Target, a DUF4440 domain-containing protein from Chitinophagaceae: MVRLLLSILLALPIQHTFSQTRTDVEELTSINQDWLNSYPKKDAATLNRIFADDFVLISPKGTKMSKHDIIANLDKQETVAVKIDNVDVKLLTPDVGLITAYTTFIMKIDGKDVKGKNCYQDVYVKREGKWRAVAAHVTLLEME

Starting design, a 63-residue minibinder: MEEALRRVRRRAFRRAIREARAGKFRGLSKSEIIAELNVRYDFQLGIKFSEADVEEIYREANR

Here is the predicted structure of the unmutated complex.
Amino acid sequence: MVRLLLSILLALPIQHTFSQTRTDVEELTSINQDWLNSYPKKDAATLNRIFADDFVLISPKGTKMSKHDIIANLDKQETVAVKIDNVDVKLLTPDVGLITAYTTFIMKIDGKDVKGKNCYQDVYVKREGKWRAVAAHVTLLEME
Amino acid sequence: MEEALRRVRRRAFRRAIREARAGKFRGLSKSEIIAELNVRYDFQLGIKFSEADVEEIYREANR
């Protein structure tokens, strides 16, 4: 009886950890897609859900953007499309995730399309069972 | 990439001039206008505006 209970207790933490890691990676992958889709959809509600209140994004030339700045800017930018070219999701700890991705984007500036490529690294923290973005950094790779 | 950035910067200027004419920046200081344009155009495009740029935008808007 004691040996059986001890074996069950040792196995449960290991199995739970692998299952939780897979679920977290899937959730962060979905959140990354939802974030990118929010720009052409102008979906402020989704961004409010994703961003931590203290979220900060650093743009390619160093402009610092808060959660409020990004959401207020949705109606002032025209994103036509964003495509994920490559994405990598890593759990640095059970509660800290890092997303590294490369994208191709199309925006409309003064009525004309602008196509380019960027990459980014986003840091997520799990708080009270919910993943929220706390930091992002964007690099501009190409513009046509 | 330099040619593409110059082209897109000119488009951003034309739009900002039209917005100034339309009163979209009413009540904002020069530094607040710079901040708003940088949020908008540095975001994915790597284009930043200076104080001199905002002065030029208003000079053109008032023609």

The site combines hydrophobic target residues, including Tyr39, Leu57, Met65, Phe105 and Met107, with a polar turn from Ser59 to Thr63. The binder's second helix lies across this surface. Its first helix runs past the target's Ile109–Val114 segment and C-terminal Met143 and Glu144.

All structures and effects on binding described here are computed, not measured. Each variant is compared with its parent, the best design up to that point, which is initially the starting design.

R7K/E36N/D42N is predicted to destabilize the complex greatly. In the second helix, Asp42 hydrogen-bonds to the backbone of target Lys61, Gly62 and Thr63, a good setting for a carboxylate. Neutral Asn42 bonds to target Ser59 and Thr63 but loses those backbone bonds. The binder also loses Glu36's salt bridge to target Lys76 and Arg7's bond to target Glu144, so no single mutation can be blamed.

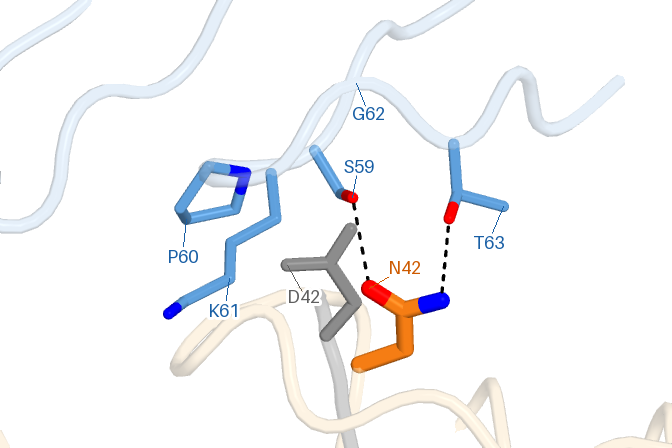
D42N beside target Ser59 through Thr63, with the old side chain in gray, the new one in orange and target residues in blue. These views use one predicted model apiece and draw its polar contacts as dashes; the description keeps to bonds found in a majority of the models.

F43G is strongly disfavored by the calculation. The binder's Phe43 reaches from the second helix to target Tyr39, Leu57, Met65 and Gln77, whereas glycine only grazes the surface. Removing the ring probably leaves a largely hydrophobic pocket empty, and glycine may also loosen the helix.

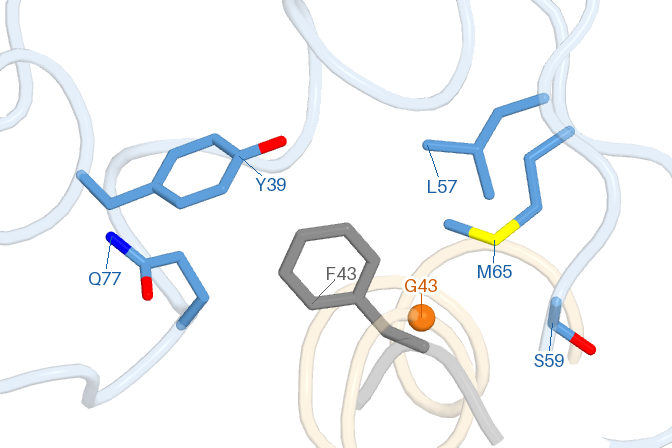
F43G with target Tyr39, Leu57, Ser59, Met65 and Gln77.

F43N carries a large predicted penalty. The binder's Asn43 makes a backbone hydrogen bond to target Ser59, but of the ring's partners it keeps only Met65. A small polar amide appears to be a poor substitute for hydrophobic packing.

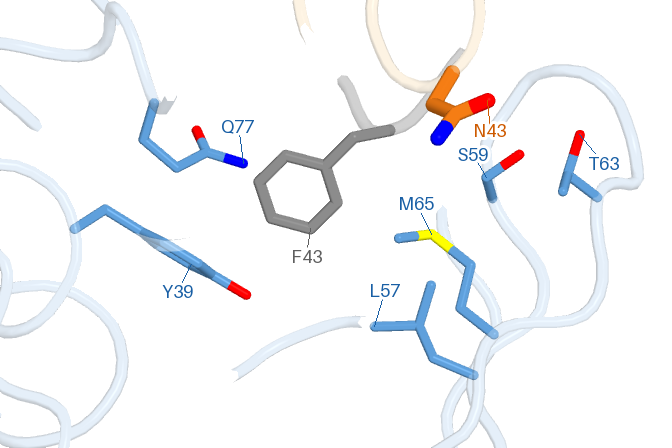
F43N among target Tyr39, Leu57, Ser59, Thr63, Met65 and Gln77.

M1Q/R40M/F43S is predicted to destabilize the complex. Binder Ser43 touches only target Met65, while Met40 rests against target Lys76 as the arginine does. At the binder's N-terminus, Gln1 trades packing against target Leu140 and Met143 for a bond to the Met143 backbone. Loss of the ring is a plausible cause, though this variant does not isolate it.

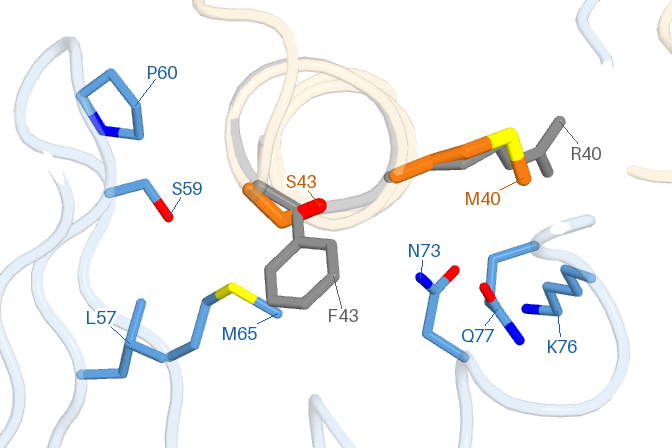
F43S and R40M near target Leu57, Met65, Asn73, Lys76 and Gln77.

A4Q/R15A/D42E is heavily disfavored. Binder Glu42 keeps the charge and bonds to target Ser59 and Thr63, yet loses the bonds to the turn's backbone, suggesting that side-chain length matters. In the first helix, Gln4 keeps the alanine's partners, while Ala15 gives up a bond to target Lys76 and touches target Asp110. These mutations may share the cost.

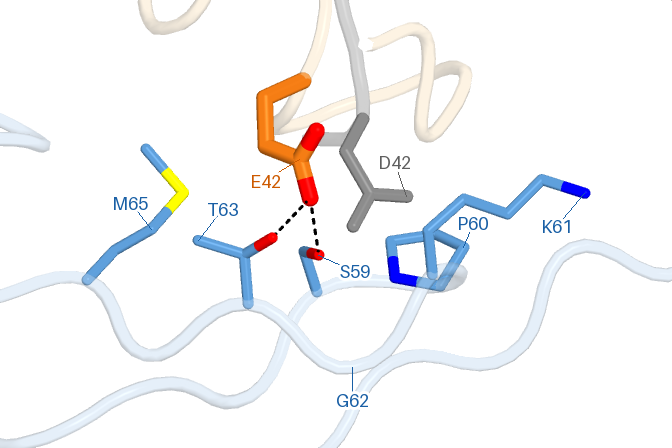
D42E beside target Ser59 through Thr63 and Met65.

With R18M, the complex is predicted to be less stable. Arg18 in the first helix forms a salt bridge with target Asp110, and methionine finds no lasting partner. The lost charge pair is the simplest explanation, although the bridge from binder Glu36 to target Lys76 also disappears.

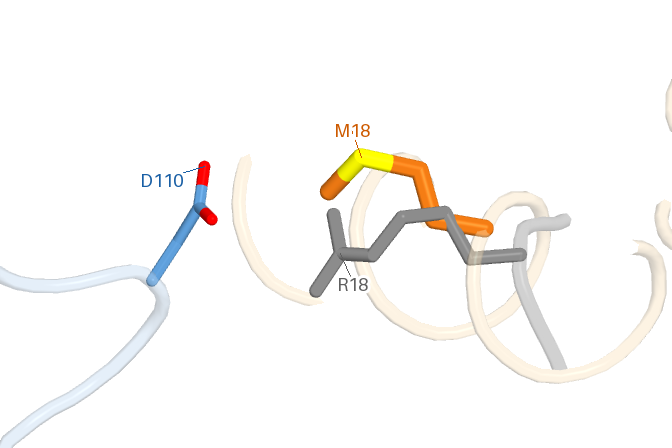
R18M and target Asp110.

L5F/E36I/R40F is strongly disfavored. In the parent, binder Leu5 touches target Met143, and binder Glu36 and Arg40 both meet target Lys76. The calculation cannot place the variant reliably, so there are no new contacts to explain the result.

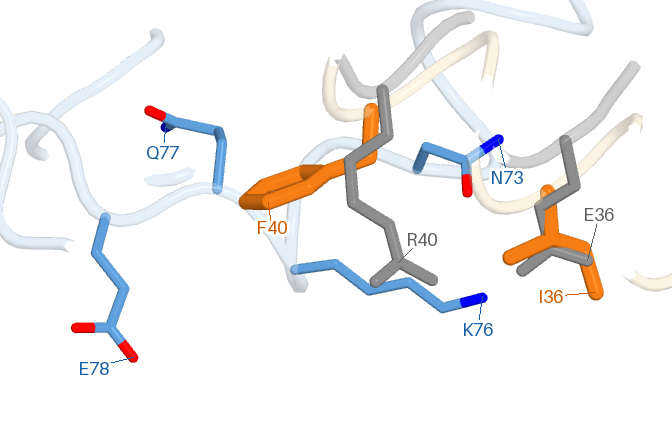
R40F and E36I with target Asn73, Lys76, Gln77 and Glu78.

L45M leaves predicted stability about where it was. Met45 in the second helix keeps the leucine's contacts with target Phe105, Met107, Ile109 and Met143 and adds Val114. The patch seems to accept either hydrophobic side chain, and the parent is retained.

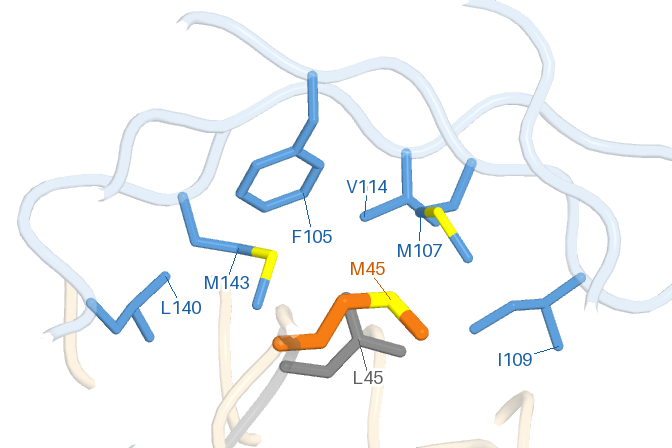
L45M among target Phe105, Met107, Ile109, Val114 and Met143.

F43I is predicted to destabilize the complex severely. Binder Ile43 keeps target Tyr39 and Met65 and reaches Ile70, but loses Leu57 and Gln77. Hydrophobicity alone is apparently insufficient: a short, β-branched side chain may have the wrong shape for this pocket.

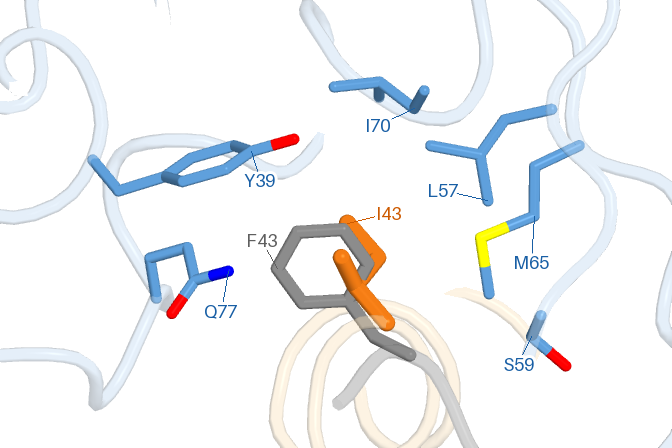
F43I with target Tyr39, Leu57, Met65, Ile70 and Gln77.

L5Y is essentially neutral in the calculation. This first-helix position lies against target Met143 with either side chain, and the larger ring finds no additional partner. The mutation is not kept.

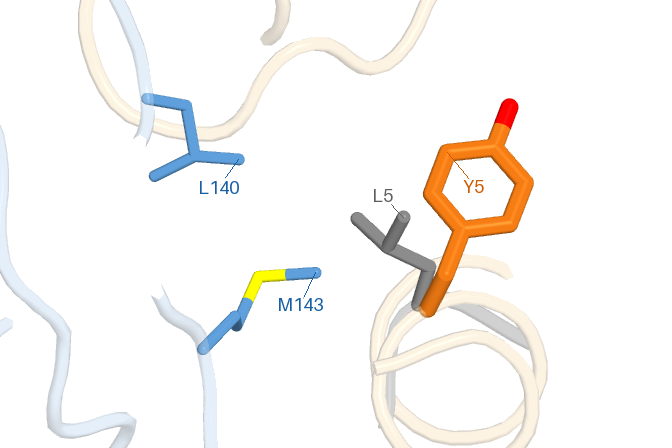
L5Y beside target Leu140 and Met143.

L5V/R40E/G46D brings a large predicted loss of stability. Asp46, in the binder loop after the second helix, gains packing against target Pro60, Lys61 and Leu140 and a salt bridge to Lys61. Binder Val5 and Glu40 still touch target Met143 and Lys76, respectively. However, binder Asp42 loses contact with target Pro60 and its bond to the Gly62 backbone. Disturbance at the turn may outweigh the new charge pair, but the mutations' effects cannot be separated.

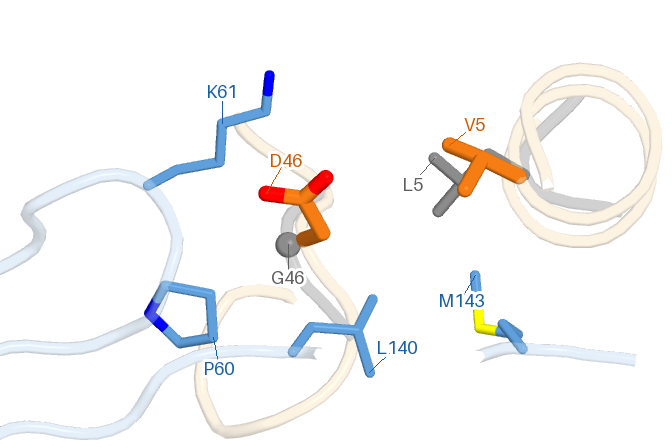
G46D and L5V with target Pro60, Lys61, Leu140 and Met143.

V8Y makes no appreciable difference to the prediction. Tyr8 in the first helix preserves packing against target Val114 and Met143 and adds a hydrogen bond to the Glu144 backbone. A bond at a chain end may gain little over bonding to water. The parent stays.

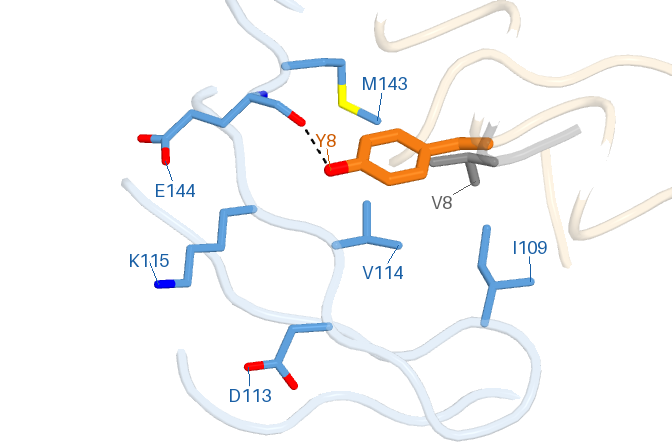
V8Y near target Ile109, Val114, Met143 and Glu144.

Q44I is neither favored nor disfavored. Gln44 in the second helix touches target Met107, and isoleucine extends that contact to Phe105. The added hydrophobic packing brings no evident benefit, and the mutation is dropped.

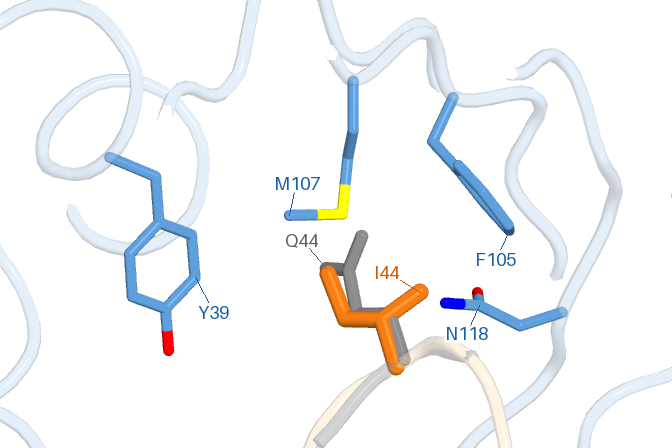
Q44I with target Tyr39, Phe105, Met107 and Asn118.

K48A is predicted to be about as stable in complex as the parent, which is retained. This binder loop position touches target Lys61 even as alanine, so the long, charged side chain appears dispensable.

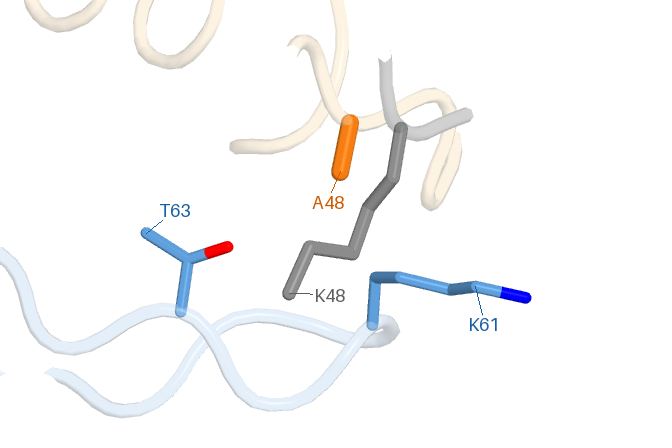
K48A beside target Lys61 and Thr63.

For R7T, the calculation finds little change. Binder Arg7 hydrogen-bonds to the backbone of target Glu144, whereas threonine makes no persistent contact. This again suggests that bonds to the target's last residue are worth little. The starting design remains the parent.

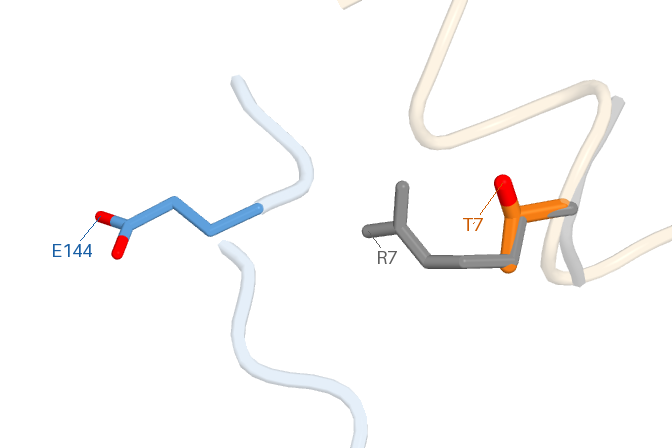
R7T and target Glu144.

R11L is predicted to stabilize the complex and becomes the new parent. Leu11 in the first helix keeps the arginine's packing against target Ile109, Asp110 and Lys112, while losing a bond to the Asp113 backbone. Leucine may suit target Ile109 better, and it removes a positive charge near target Lys112, though the contacts alone do not establish the reason.

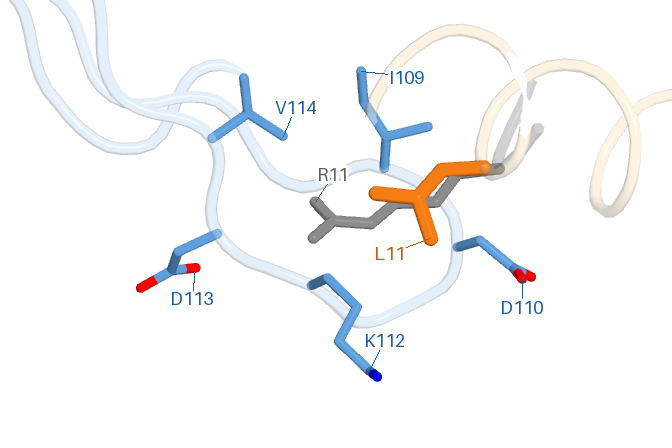
R11L among target Ile109, Asp110, Lys112, Asp113 and Val114.

F43M/Q44M/L45M, made on the R11L parent, is favored by the calculation and carried forward. Binder Met43 retains target Tyr39, Leu57 and Met65 and adds Ile70. Where the parent's Gln44 only skims the surface, Met44 settles against target Tyr39, Val82, Phe105 and Met107, with a backbone hydrogen bond to Asn118. Binder Met45 adds target Ile109 and Val114 to the leucine's contacts. Flexible, unbranched side chains plausibly mold to this broad hydrophobic surface. Position 44 changes its contacts most, and L45M alone is neutral on the earlier parent, but the gain can be assigned only to the combination.

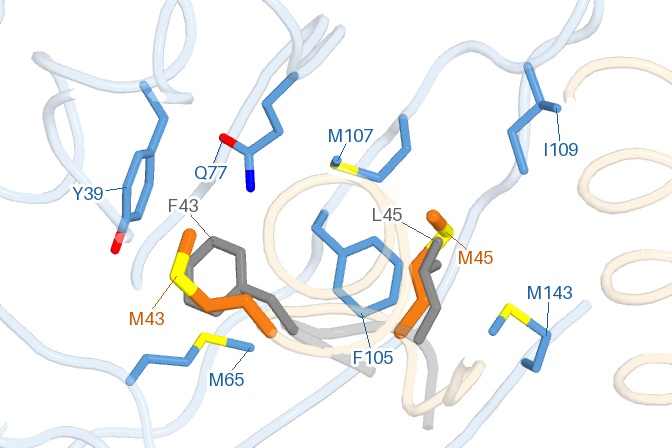
F43M and L45M with target Tyr39, Met65, Gln77, Phe105, Met107, Ile109 and Met143.

The best design overall is R11L/F43M/Q44M/L45M, favored over the start and modelled with a confident interface: MEEALRRVRRLAFRRAIREARAGKFRGLSKSEIIAELNVRYDMMMGIKFSEADVEEIYREANR

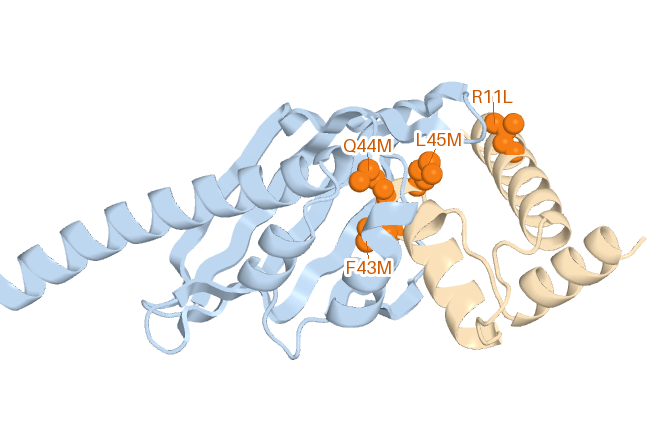
The final complex, with the target in pale blue, the binder in pale orange and side chains that differ from the start as orange spheres.

The predictions favor an interface built on binder positions 42 to 45. Aspartate is preferred at 42, facing the target's Ser59–Thr63 turn, although its asparagine and glutamate replacements appear only alongside other mutations. Position 43 calls for a hydrophobic side chain that spans target Tyr39, Leu57 and Met65: phenylalanine, or methionine when 44 and 45 are also methionine and cover target Phe105 and Met107. In the first helix, the calculation favors leucine at 11 against target Ile109 and arginine at 18 paired with target Asp110.

Binder positions 5, 7, 8 and 48 tolerate the single mutations tried, without gain. The predictions argue against small, polar or β-branched residues at 43 and against removing the charge at 18. Less certainly, because the evidence comes from combined mutations, they also disfavor bulky hydrophobic residues at both 36 and 40, near target Lys76, and acidic residues at both 40 and 46.